# Fitting a helical minibinder to GrlR

How can a pair of helices grip a surface of β-strands and loops where charged, polar and greasy side chains lie side by side? That is the problem this site on GrlR, a negative regulator from Enterobacterales, poses for a 71-residue minibinder. Nothing here is measured: structures and binding effects alike are a model's predictions.

Target sequence: MKDGIYRVTFDSNQNDYGFGIVTVRNGSINGGDHTCYYQGVFVGDKVDLRVVTYNKNNTSVFGDLDKFNLDLSFREMPGGAVFDGCVSGRSDLKLKGSMHFLDDAV

Starting binder: NEDLREFLRFLQERYDSISEKVDENARNLAAAIKRGDEEAVKKIKRKIANLEQNMGLLAEEIEELEEKLAQ

Each design is made from, and compared with, the incumbent, the best design so far. Residues are the binder's unless identified as the target's.

## The helix ends and the central strands

Q: Leu65 and Lys68, near the end of helix 2, make no lasting contact with the target. What does L65F+K68V do?

A: The design is predicted to bind more weakly, and its placement is uncertain. Valine's poor helix propensity might matter, but contacts offer no explanation, and neither replacement can be singled out.

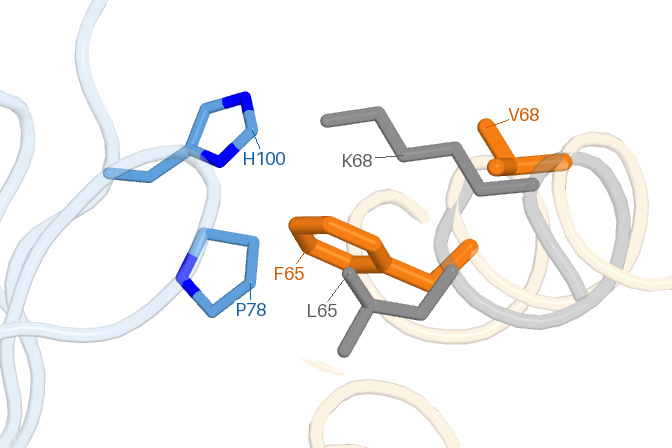
L65F+K68V with target Pro78 and His100; close-ups show old side chains in gray, new ones in orange and target residues in blue. Here and below, any dashes link polar atoms that lie close in one sampled model; the text counts only contacts that most of the models share.

Q: Asp3, at the start of helix 1, rests against target Pro78. What follows from D3E?

A: Predicted binding is about the same, so the incumbent stays. Glu3 still meets target Pro78, suggesting that either acid's length suits this contact.

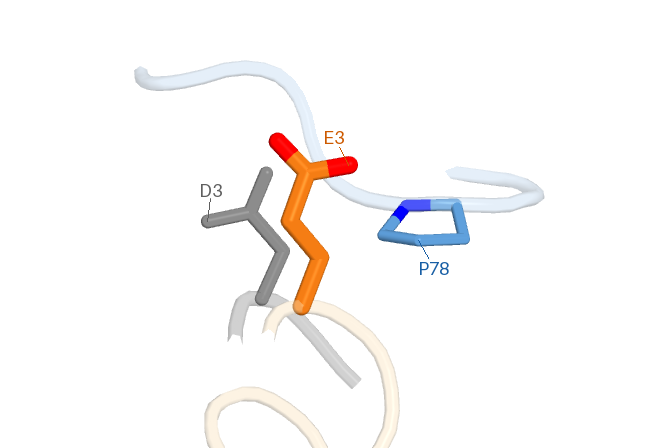
D3E beside target Pro78.

Q: Arg14 in helix 1 hydrogen-bonds to target Thr9, backbone included, and Ser98. It also forms a salt bridge with target Asp11 and lies against target Thr9 and Gly97. How does R14A fare?

A: It is predicted to bind more weakly. No reliable pose emerges, plausibly because a methyl group supplies neither arginine's charge nor its hydrogen bonds.

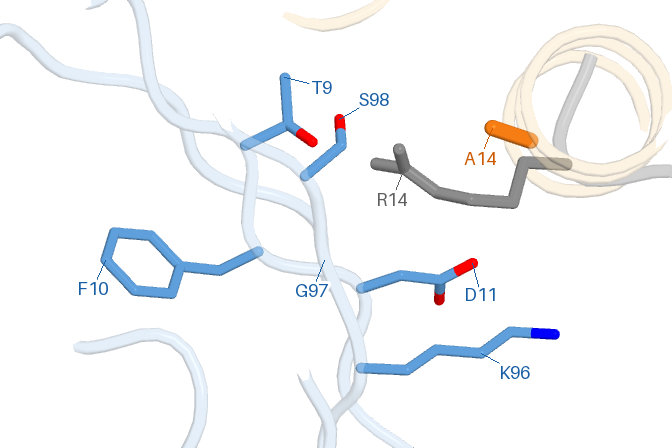
R14A with target Thr9, Asp11, Gly97 and Ser98.

Q: What if R14H puts a polar ring into that same network?

A: This design, too, is predicted to bind more weakly, with no dependable placement. Histidine can hydrogen-bond, but being shorter and mostly neutral, it probably cannot span the same partners.

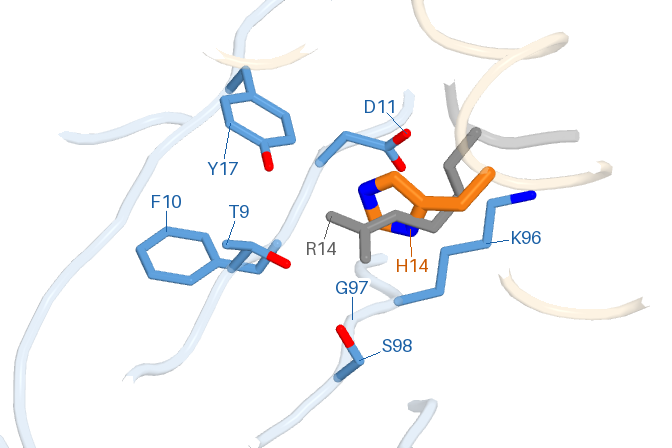
R14H with target Thr9, Asp11, Tyr17 and Ser98.

Q: R14N+E60L changes Arg14 together with Glu60, a helix 2 residue salt-bridged to target Arg7. What happens?

A: The model expects weaker binding and cannot settle on a pose. Each replacement removes a charge that pairs with the target, so either could contribute.

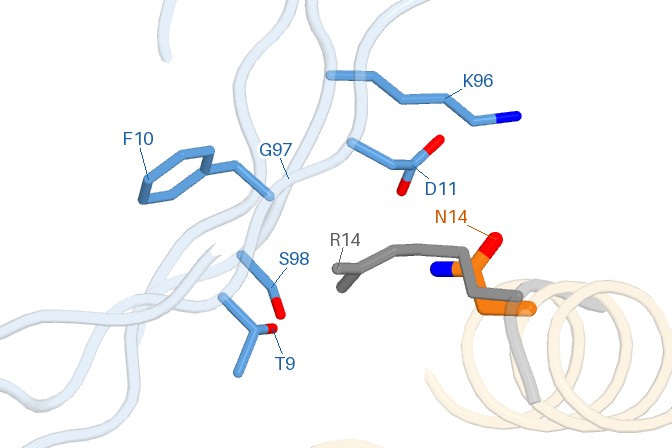
R14N, laid onto the earlier design's pose, with target Thr9, Asp11 and Ser98.

Q: Phe7 in helix 1 nestles against target Met77, Val82 and Ser98. What is the effect of F7H?

A: The variant is predicted to bind more weakly, leaving the starting design as incumbent. Its contacts are uncertain, but a smaller, polar ring likely suits the greasy methionine and valine less well.

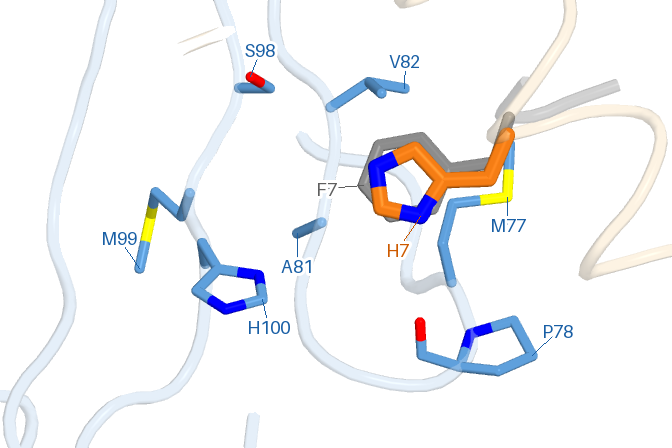
F7H among target Met77, Val82, Ser98 and His100.

## The loops and strands beneath helix 2

Q: Neither Ser17 in helix 1 nor Arg46 in helix 2 touches the target consistently. What comes of S17V+R46Y?

A: The design is predicted to bind more tightly and becomes the incumbent. Tyr46 hydrogen-bonds to Asn58 in a target loop, while Val17 only grazes target Tyr17. The new bond is a plausible cause, though this comparison cannot divide the credit.

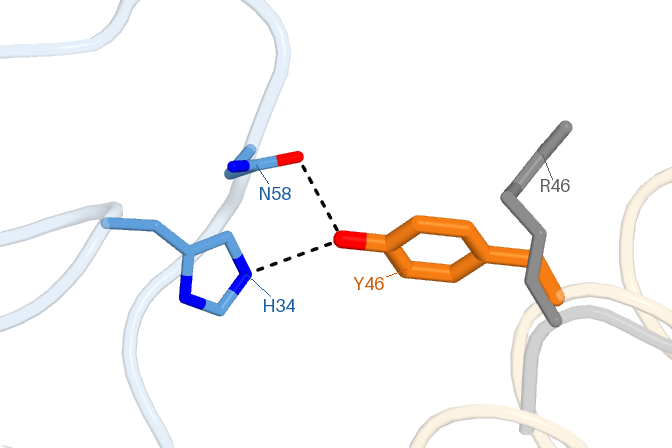
R46Y with target His34 and Asn58.

Q: In helix 2, Leu51 leans on target Tyr17, while Glu61 pairs with target Arg7 and both touches and hydrogen-bonds to target His100. What does L51F+E61W do?

A: It is predicted to bind far more weakly, and no trustworthy pose remains. The larger rings may crowd the interface, and tryptophan gives up the salt bridge, but their separate effects are unknown.

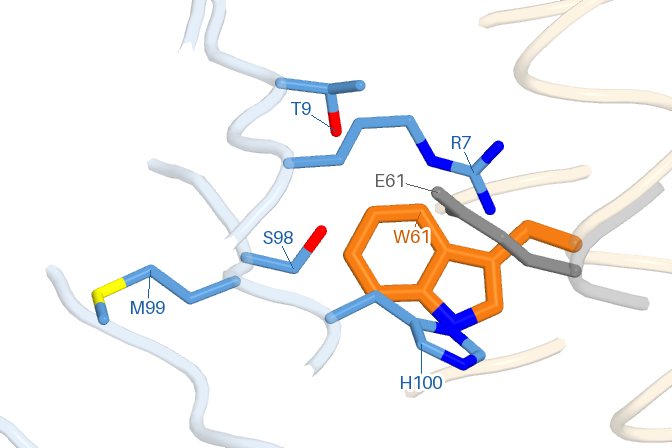
E61W with target Arg7, Thr9 and His100.

Q: Leu57 in helix 2 lies across target Arg7, Thr9 and Phe19. How does L57A compare?

A: Far weaker binding is predicted, with the binder's position unresolved. Alanine probably leaves a gap where leucine covers the sheet.

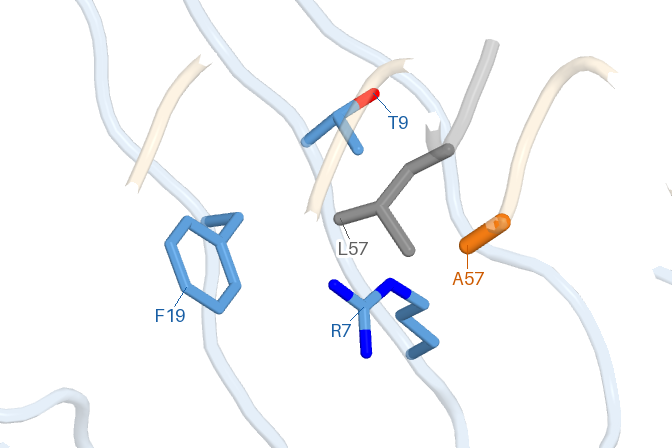
L57A over target Arg7, Thr9 and Phe19.

Q: Tyr46 hydrogen-bonds to target Asn58. What if Y46R restores arginine while Val17 stays?

A: The design is predicted to bind more weakly, so Tyr46 is kept. Arg46 finds no lasting partner, although Lys47 gains a hydrogen bond to the backbone of target Asn15. This isolates a contribution from tyrosine, probably through its hold on the loop.

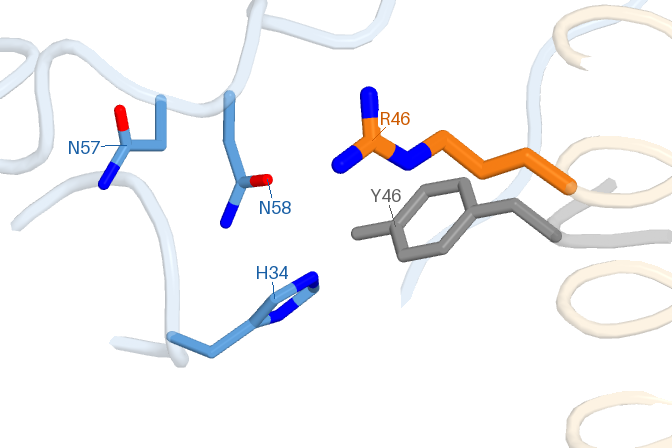
Y46R near target His34, Asn57 and Asn58.

## The face of the sheet

Q: Arg14 still links target Thr9, Asp11, Gly97 and Ser98. What happens with R14M, another long, flexible side chain?

A: This design is predicted to bind far more weakly and cannot be placed with confidence. Length alone seems insufficient without arginine's charged, hydrogen-bonding tip.

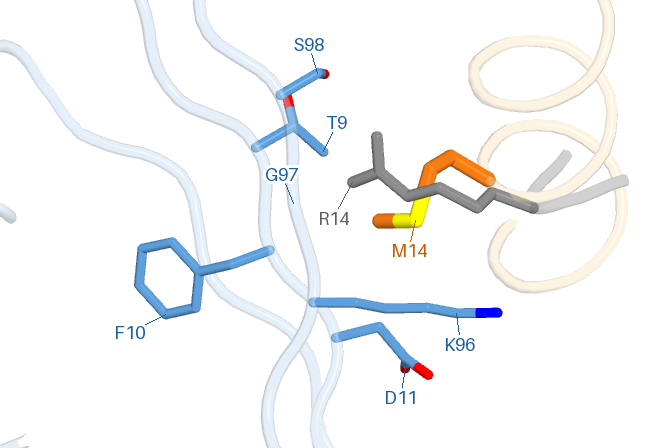
R14M with target Thr9, Asp11, Gly97 and Ser98.

Q: Phe10 in helix 1 covers target Val82 and Gly97. What does F10M change?

A: The model expects it to bind more weakly. Met10 keeps target Val82 but loses Gly97, and binder Asn50 loses its hydrogen bond to the backbone of target Tyr17. A flat ring may better cover the surface that glycine leaves exposed.

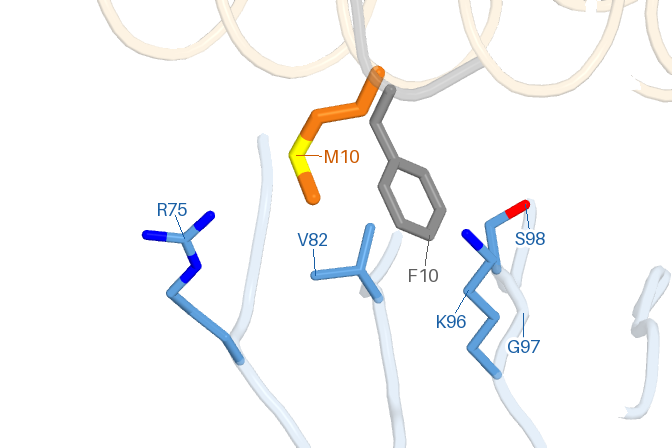
F10M beside target Val82 and Gly97.

Q: Asn54 in helix 2 only brushes target Thr9, Phe10, Tyr17, Gly18 and Phe19. What follows from N54V?

A: It is predicted to bind more tightly, and Val54 is carried forward. Valine settles against target Thr9, Tyr17, Gly18 and Phe19. A compact nonpolar group probably fits here without the cost of stripping water from an amide.

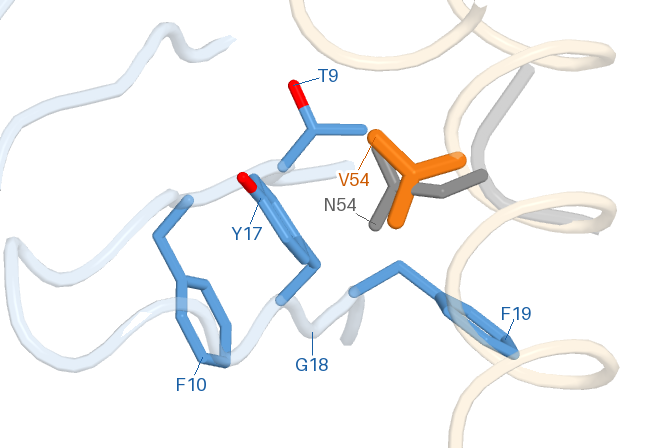
N54V with target Thr9, Tyr17, Gly18 and Phe19.

Q: Lys21 in helix 1 now rests on target Tyr17. How does K21H fare?

A: Predicted to bind more tightly, it takes over as incumbent. His21 hydrogen-bonds to target Asn15 and Tyr17 and lies against the asparagine, perhaps because a rigid ring positions its nitrogens well. Elsewhere, Tyr46 gains hydrogen bonds to target Thr35 and the Thr59 backbone, while losses include the salt bridge from Glu60 to target Arg7, so the benefit may not be purely local.

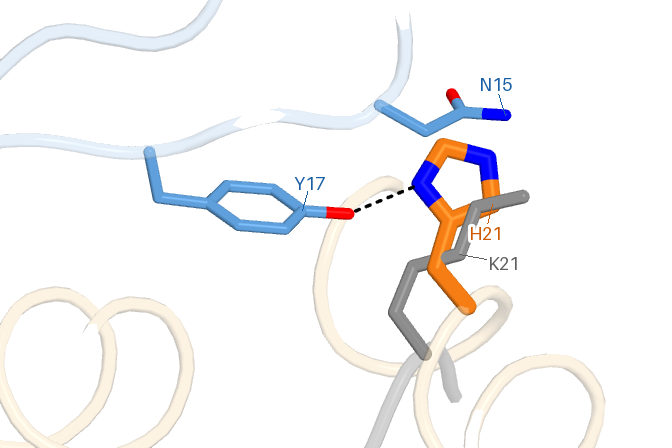
K21H beside target Asn15 and Tyr17.

Q: Arg14 retains its network and also touches target Lys96, while Ile18, a turn further along, contacts target Tyr17. What does R14N+I18H do?

A: The pair is predicted to bind far more weakly, with no clear pose. Losing arginine fits the earlier results at position 14, though a polar ring at 18 may add to the cost.

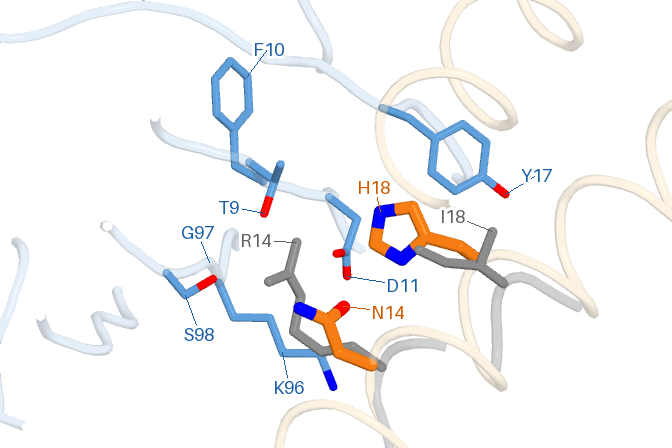
R14N+I18H, laid onto the earlier design's pose, with target Thr9, Asp11, Tyr17 and Ser98.

## Around target Arg7 and Phe19

Q: Leu57 still sits on target Arg7, Thr9 and Phe19. What happens when L57I moves its branch point?

A: The design is predicted to bind more tightly and replaces the incumbent. Ile57 has the same partners, so its own contacts do not explain the gain. A subtle reseating may: Tyr46 meets target Thr59, Asn50 hydrogen-bonds to target His34, and Val54 regains target Thr9, a contact lost with K21H. Meanwhile, Lys47 leaves target Asn15 and Asn50 leaves target Tyr17.

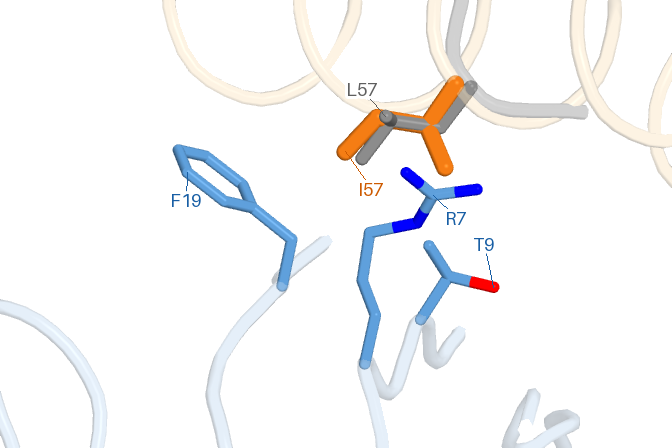
L57I over target Arg7, Thr9 and Phe19.

Q: Gln53 in helix 2 lies against target Phe19. What is the effect of Q53E?

A: Predicted binding is essentially unchanged, and Gln53 stays. Glu53 keeps the contact, although Tyr46 no longer rests on target Thr59. Shape may matter more than charge at position 53.

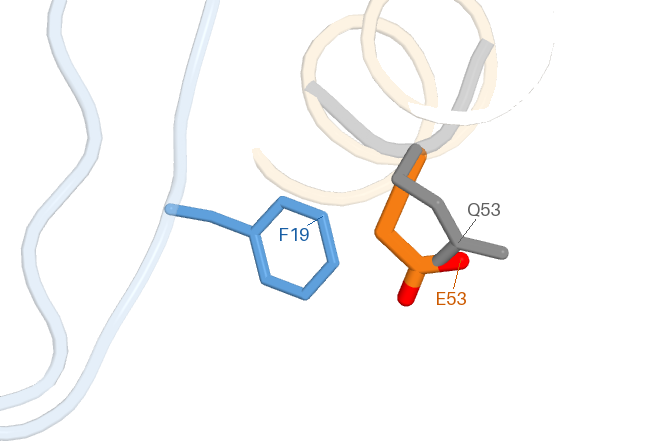
Q53E beside target Phe19.

Q: Asp3 touches target Pro78, and Glu61 lies against target Arg7 and His100, salt-bridging the first and hydrogen-bonding the second. What comes of D3A+E61D?

A: It is predicted to bind far more weakly, so the incumbent stands. Ala3 still touches target Pro78, and Asp61 keeps the polar bonds but no longer lies against target Arg7. Farther off, His21 gains packing with target Tyr17, while Tyr46, Lys47 and Asn50 lose contacts with target Thr59, Asp16 and His34, respectively. The shorter acid might shift helix 2, but neither replacement is tested alone, and the contacts only partly explain so large a drop.

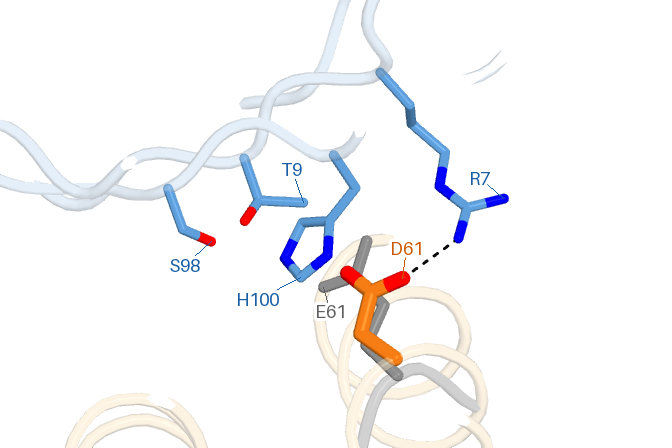
E61D with target Arg7, Thr9, Ser98 and His100.

## The whole interface

The best design carries S17V+K21H+R46Y+N54V+L57I. It is predicted to bind far more tightly than the starting binder, with a confidently modelled interface.

Final binder: NEDLREFLRFLQERYDVISEHVDENARNLAAAIKRGDEEAVKKIKYKIANLEQVMGILAEEIEELEEKLAQ

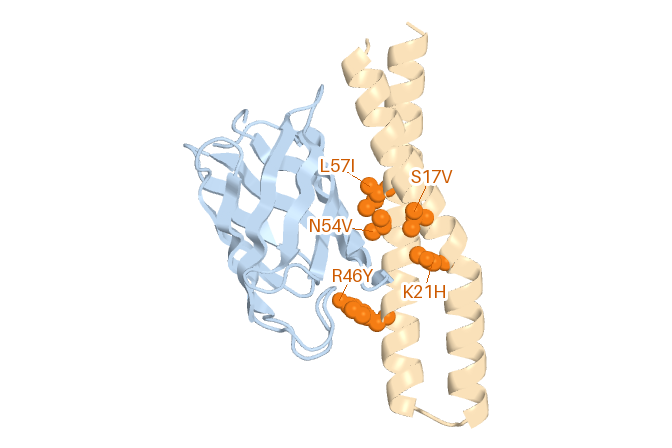
The final complex, with the target in pale blue, the binder in pale orange and side chains that differ from the start as orange spheres.

On helix 1, the predictions favor arginine at 14, whose reach and charge tie together target Thr9, Asp11 and Ser98. They also favor phenylalanines at 7 and 10, over target Met77, Val82 and Gly97, and a hydrogen-bonding histidine at 21, beside target Asn15 and Tyr17.

On helix 2, they favor tyrosine at 46 to engage the target loops, and branched nonpolar residues, Val54 and Ile57, against target Thr9 and Phe19. Glutamate at 61, facing target Arg7 and His100, looks worth keeping, although it is only ever changed alongside another residue.

Glutamate is tolerated at 3 and 53 without predicted gain. The changes to avoid, by these predictions, are shortening or neutralizing Arg14, making position 7 polar, giving up the ring at 10 and shrinking the side chain at 57.